Client: My target is DNA protection during starvation protein 2, with this sequence: MNQTAAALTTDAKTAIADALNQCVAETAVTTMLAQNFHWNVKGMGFGPLHDLFQKIYEDHFVAQDDLAERIRALDVHAEGMLAGMLKRSKINEHDGHANDKEMIRIMMEAQETLASTIAGAGQLAADHGDTLTEDLCIARGTEHEKFAWFLRAHLAG

The starting design is a 63-residue minibinder: MTPEDAEDYEMFDSFLLVTDPSGPAFQSLSPEYQAQFRGDPERKRREFEALMARRRAVRARRR

The predicted pose of the binder on its target:
Amino acid sequence: MNQTAAALTTDAKTAIADALNQCVAETAVTTMLAQNFHWNVKGMGFGPLHDLFQKIYEDHFVAQDDLAERIRALDVHAEGMLAGMLKRSKINEHDGHANDKEMIRIMMEAQETLASTIAGAGQLAADHGDTLTEDLCIARGTEHEKFAWFLRAHLAG
Amino acid sequence: MTPEDAEDYEMFDSFLLVTDPSGPAFQSLSPEYQAQFRGDPERKRREFEALMARRRAVRARRR
């Protein structure tokens, strides 16, 4: 059942890549959201929230490239314009004026949304036998599950 | 332990600092968050270990 990109139809490649472009968009918006929160979180000396937001945006910055490289492996254009990403993204920007609890909640919800978007792309890839895209989406999903867990743990036990 | 696993555990260790009310990490959180926090570090460790087991399984399949 495993298929390489070369074995997929043009229609399958287009559909999968469109789903991945949605993932790229949401990952990019979330990268900047995490960096914004890293800059602006209050009450953090060298606290774990400042470090957590940094680990998130560092992970997500690398992930954008991983996702975009898969889009190119499917022979489809990767969409890199910020305005286009914001239009695609179900995750919203934030101006960074929030307390630590609000930043945690916003980022937790962003991670859950992105996990859902990634899972959808993974299922679509699986339906077409694109196991390389499916595996990438599973790996990304576990990263977003991890970040959501840490954020949720900070809110209340 | 892989470098990826080590990073995950470093993040967990940083989180555990939040469970010490006398520590600077806990004290840096908002008063609203501090008032609500009723951490149970042993339960959180069990949850984290379950999460790590899933993550290790995914990593092993990709090799």

How does it sit?

Consultant: Its first and fourth helices lie against a mostly helical surface. Binder M11, F12, F15 and F48 gather around target F150, while E47 and L51 join F12 and F48 at target W149. Nearby, binder D8, R54 and R55 form salt bridges with target K146, E145 and E143, respectively. The structures and outcomes here all come from a prediction model's assessment of the interface, with nothing measured in a lab.

Client: Take M11F first. The methionine rests on target K55 and F150.

Consultant: The mutant scores level with the start, which remains the incumbent, our best design so far. The ring keeps those partners and adds target D51 and L52. There seems to be room for it, but no net benefit.

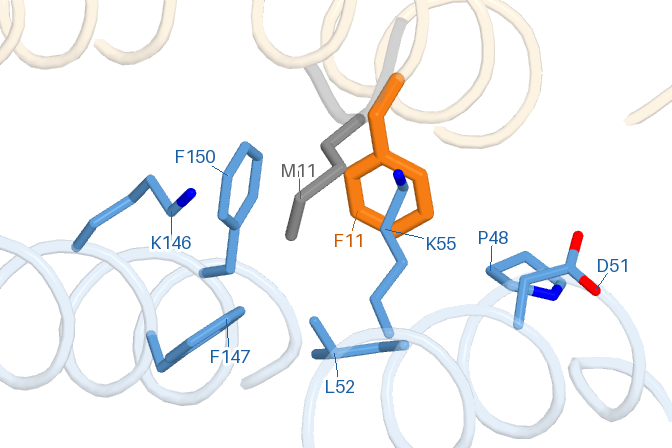
M11F near target D51, L52, K55 and F150, with the old side chain gray, the new one orange and target residues blue. Here and below, any dashes link polar atoms that lie close in one sampled model; the description keeps to bonds found in a majority of the models.

Client: What about F48I, in the fourth helix? F48 lies against target W149 and F150.

Consultant: Predicted affinity is far lower, and the model cannot place the binder reliably. Isoleucine is also hydrophobic, so the site probably needs the breadth of a flat ring against the target's aromatic pair.

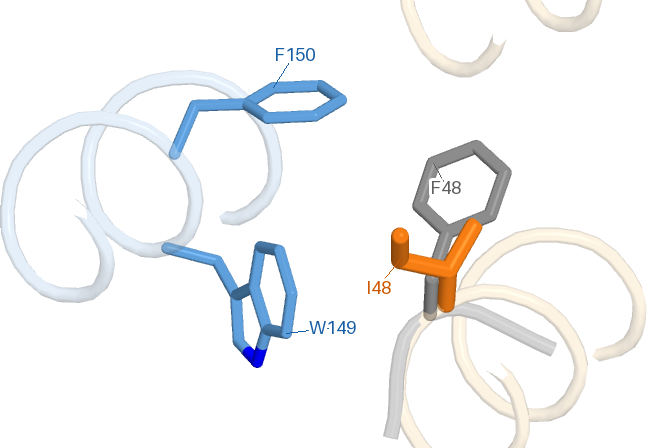
F48I beside target W149 and F150.

Client: And E47V? That neighboring glutamate touches target W149 and hydrogen-bonds to it.

Consultant: It scores below the incumbent. The binder adopts a different pose, with V47 against target I138. Valine's side chain cannot hydrogen-bond, which suggests the glutamate helps fix the binder's position at W149.

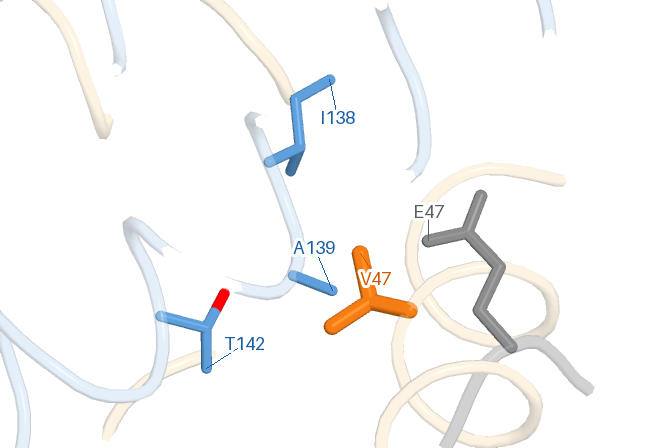
E47V with the designs superimposed, showing target I138, A139 and T142.

Client: S30W changes a loop serine with no consistent target contact.

Consultant: Predicted affinity falls steeply, and no dependable pose emerges. Contacts do not explain this, though such a bulky ring might crowd the interface or disturb the loop.

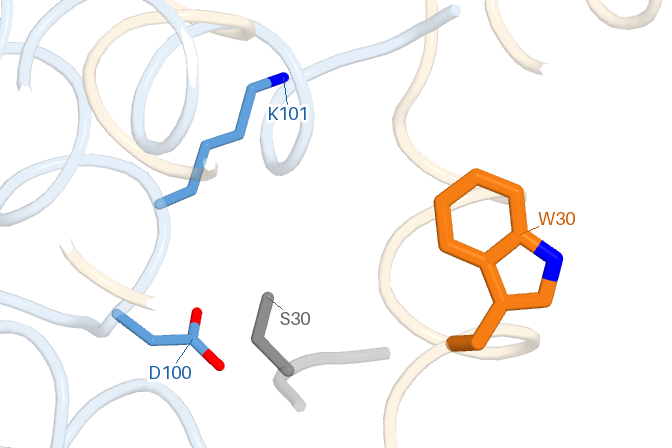
S30W with the designs superimposed, near target D100 and K101.

Client: Now F15K+R62D. F15 sits on target F150, A153 and H154, and R62, near the binder's end, touches A139.

Consultant: This mutant scores far below the incumbent, with its placement uncertain. Lysine would bring charge into a largely hydrophobic patch, and aspartate could face the acidic target D135. Either swap might be responsible.

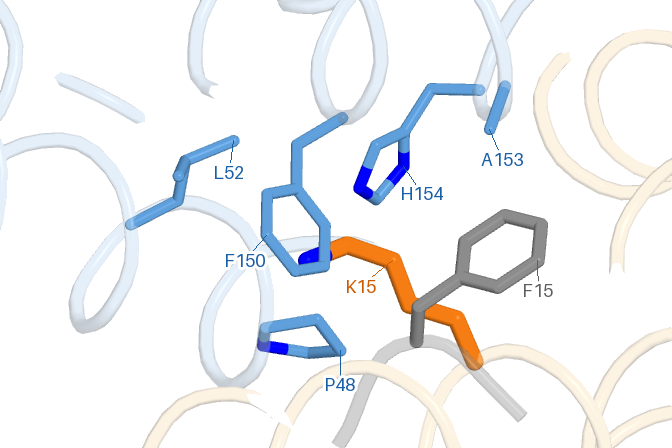
F15K among target L52, F150, A153 and H154.

Client: How does L29M fare? That loop leucine has no regular partner on the target.

Consultant: Predicted affinity is much higher, and this becomes the incumbent. M29 reaches target L49 and D100, while binder Y33 gains contact with I104. The flexible, unbranched side chain apparently helps this region settle onto the target and extend the interface.

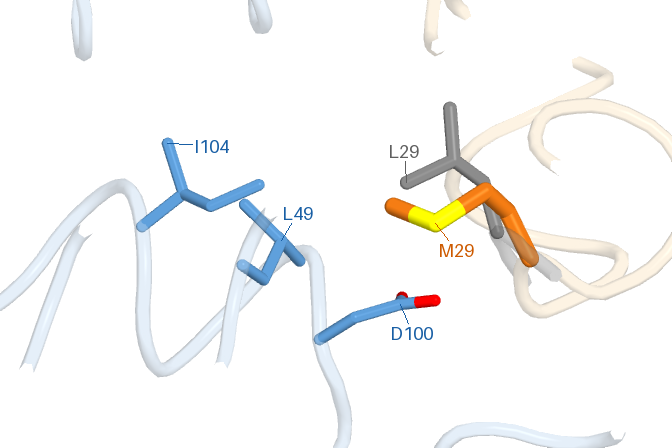
L29M near target L49, D100 and I104.

Client: Next is S14E+A25V, in the first and second helices. Both original residues just graze target P48.

Consultant: The pair scores below the incumbent. E14 forms a salt bridge with target K55 but also approaches the negative D51, and V25 still only grazes P48. Binder M29 and S30 lose their contacts with target D100. Repulsion or that loss may outweigh the bridge, though neither swap is isolated.

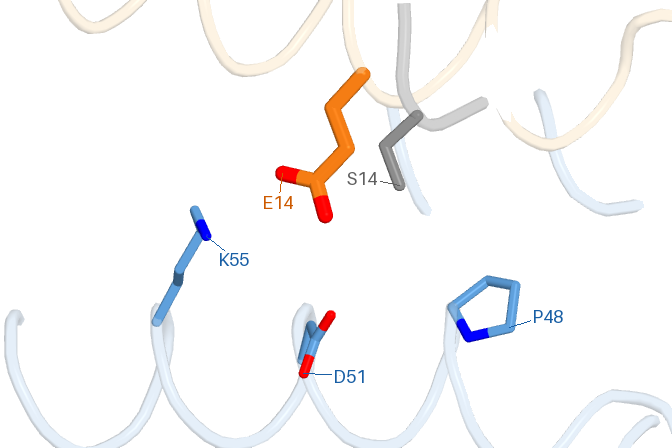
S14E beside target P48, D51 and K55.

Client: What happens with F15M+K44M? F15 lies on target F150, A153 and H154, and K44 leans on A153.

Consultant: Predicted affinity is higher, so both swaps join L29M in the incumbent. M15 contacts target W149, A153 and H154, while binder M44 only brushes W149 and A153. Binder E7 also gains a salt bridge to target K55. A pliable side chain at 15 may fit better, or removing the charge at 44 may help, but the credit belongs to the pair.

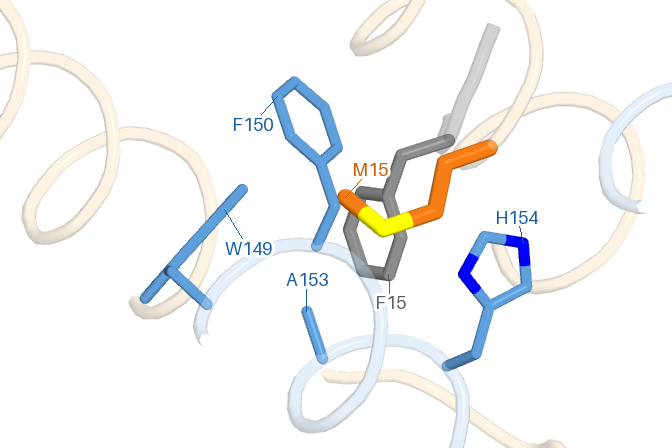
F15M among target W149, F150, A153 and H154.

Client: Consider M29A+F48K. Binder M29 now touches the target's M44, and F48 is on W149 and F150.

Consultant: The mutant scores far below the incumbent and has no trustworthy pose. Alanine shortens the loop's reach, and lysine puts a charge in the aromatic cluster. Given F48I, losing the ring could be enough, although M29A may contribute.

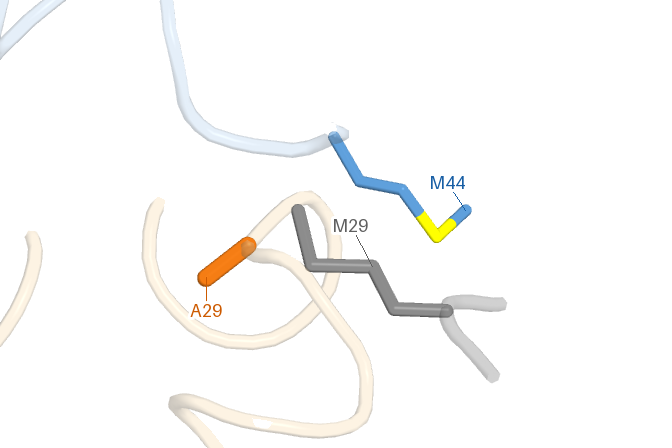
M29A with the designs superimposed, beside target M44.

Client: And F37Q+R38K? F37, in the third helix, contacts target D100, K101 and I104, while R38 skims A156 and G157.

Consultant: Predicted affinity is essentially unchanged, and the incumbent stays. Q37 hydrogen-bonds to the backbone of target H154, K38 remains peripheral, and binder S30 regains hydrogen bonds to target D100. Polar contacts may be making up for the missing ring.

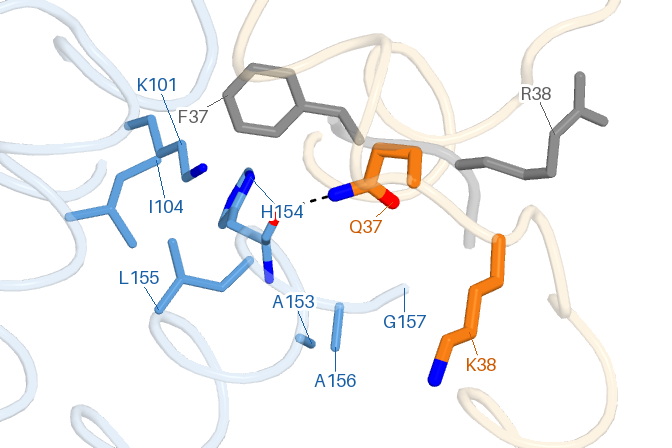
F37Q+R38K near target K101, I104, H154, A156 and G157.

Client: L51I alters a fourth-helix leucine lying against target K146 and W149.

Consultant: It scores about even, so leucine is kept. Isoleucine holds both contacts and adds target E145. A similarly sized hydrophobic group presumably covers the tryptophan and the lysine's carbon chain just as well.

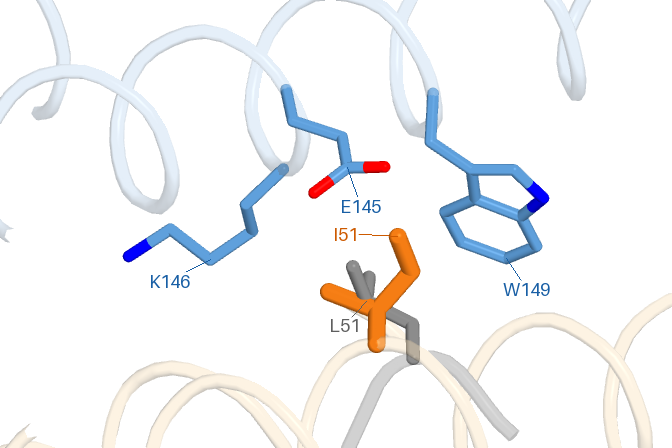
L51I against target E145, K146 and W149.

Client: What of M15A+E47Q? M15 touches target W149, A153 and H154, and E47 hydrogen-bonds to W149.

Consultant: Predicted affinity is far lower, with no convincing docked arrangement. Alanine could leave a hollow, and neutral glutamine may be a weaker partner for the tryptophan's NH. Their effects cannot be separated.

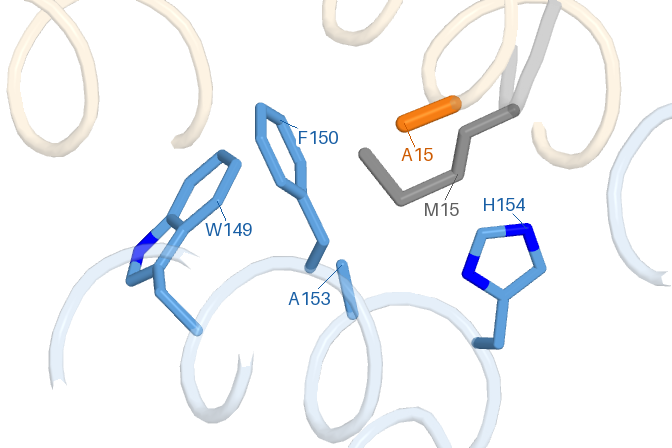
M15A beside target W149, F150, A153 and H154.

Client: Then R43H+R62H. R43 hardly meets target G157, while R62 contacts A139 and forms a salt bridge with D135.

Consultant: This scores well below the incumbent, a large drop. H43 has no lasting contact. H62 hydrogen-bonds to target D135 and touches I138, but the salt bridge is gone, as are the contacts of binder S14 with target P48 and V18 with G45. Shorter, mostly neutral histidine may replace arginine poorly at either position.

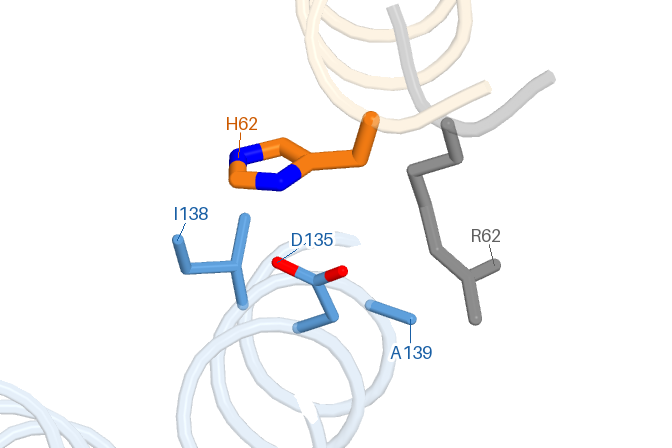
R62H near target D135, I138 and A139.

Client: How about E7M? This first-helix glutamate pairs with target K55.

Consultant: Predicted affinity is lower. Methionine still lies against the lysine but cannot form the salt bridge, so the negative charge appears to matter here.

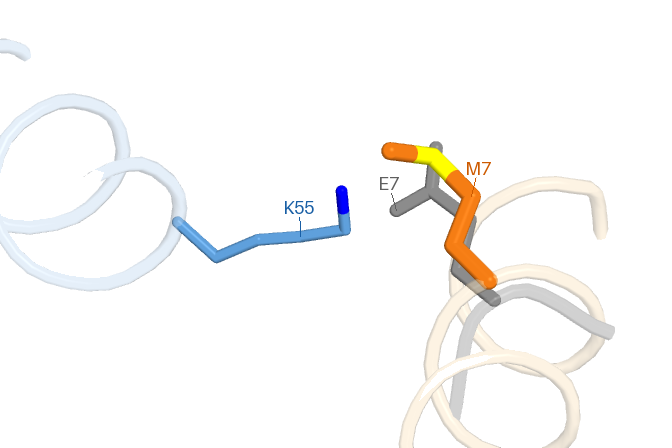
E7M beside target K55.

Client: Q36M is in the third helix, where the glutamine's backbone hydrogen-bonds to that of target A156.

Consultant: It scores above the incumbent and takes its place. The backbone bond survives, and M36 adds contacts with target D100, K101 and L155. Binder T19 also meets target H154. The likely benefit is a nonpolar side chain covering the leucine and the carbon portions of its charged neighbors.

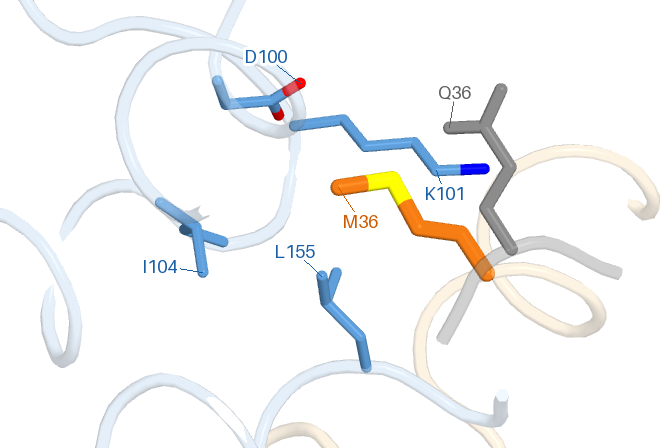
Q36M among target D100, K101, I104 and L155.

Client: What about F48N+R54Y? F48 contacts target W149 and F150, and R54 has its salt bridge to E145.

Consultant: Predicted affinity drops sharply, and the pose is unresolved. A small polar group replaces the central ring, and tyrosine cannot preserve the charge pair. That fits the other results at 48, but leaves the effect of R54Y unknown.

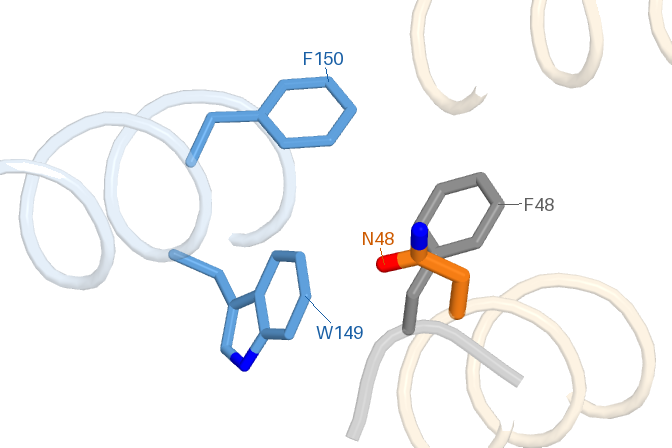
F48N beside target W149 and F150.

Client: And M44F+L51Y? Binder M44 lightly touches target W149 and A153, while L51 rests on E145, K146 and W149.

Consultant: The mutant scores far below the incumbent, and the model finds no secure placement. Adding rings on either side of target W149 may overcrowd it, though either swap alone could be the cause.

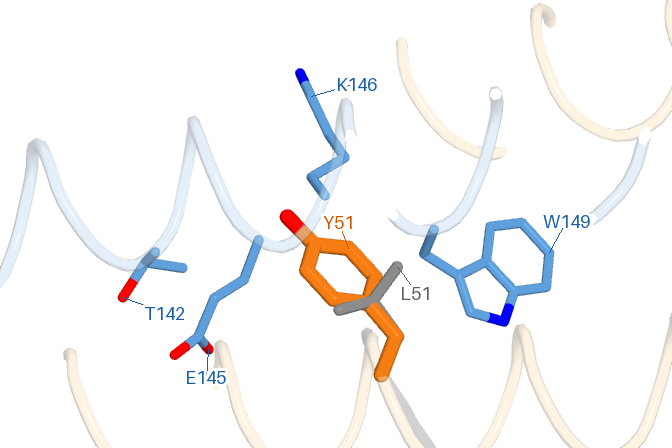
L51Y near target T142, E145, K146 and W149.

Client: Which design comes out best overall?

Consultant: The one carrying F15M+L29M+Q36M+K44M. Its predicted affinity is far higher than the start's, and its interface is modelled with confidence. Its sequence is: MTPEDAEDYEMFDSMLLVTDPSGPAFQSMSPEYQAMFRGDPERMRREFEALMARRRAVRARRR

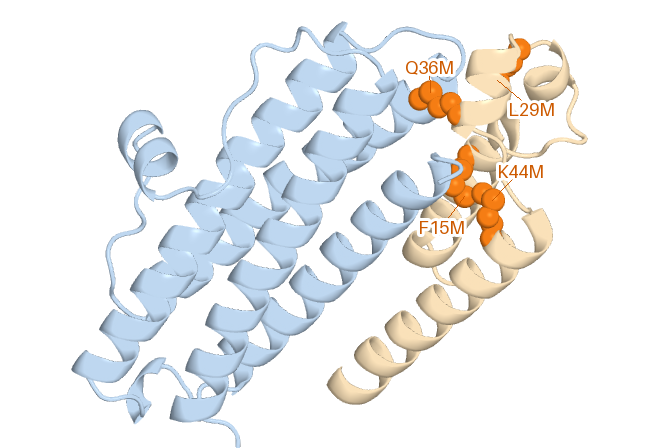
The final complex, with the target pale blue, the binder pale orange and side chains that differ from the start as orange spheres.

Client: So what does this target want from a binder?

Consultant: The predictions favor a snug hydrophobic core over target W149 and F150. That means phenylalanine at binder 48, alongside F12, with methionine or phenylalanine at 11, leucine or isoleucine at 51, and glutamate at 47 to hydrogen-bond to W149. Methionines at 15 and 44 are favored as a pair.

Beyond that core, they favor methionine at 29 and 36, reaching toward target M44 and the patch of D100, K101 and L155. Around the rim they favor complementary charges: binder E7 with target K55, D8 with K146, R54 with E145, R55 with E143 and R62 with D135. Of those, only E7 is tested alone.

They argue against giving up the ring at 48, putting tryptophan at 30, or trading the glutamates at 7 and 47 for nonpolar residues. Lysine or alanine at 15, histidines at 43 and 62, and added rings at 44 and 51 also look risky, though that evidence comes only from combined swaps.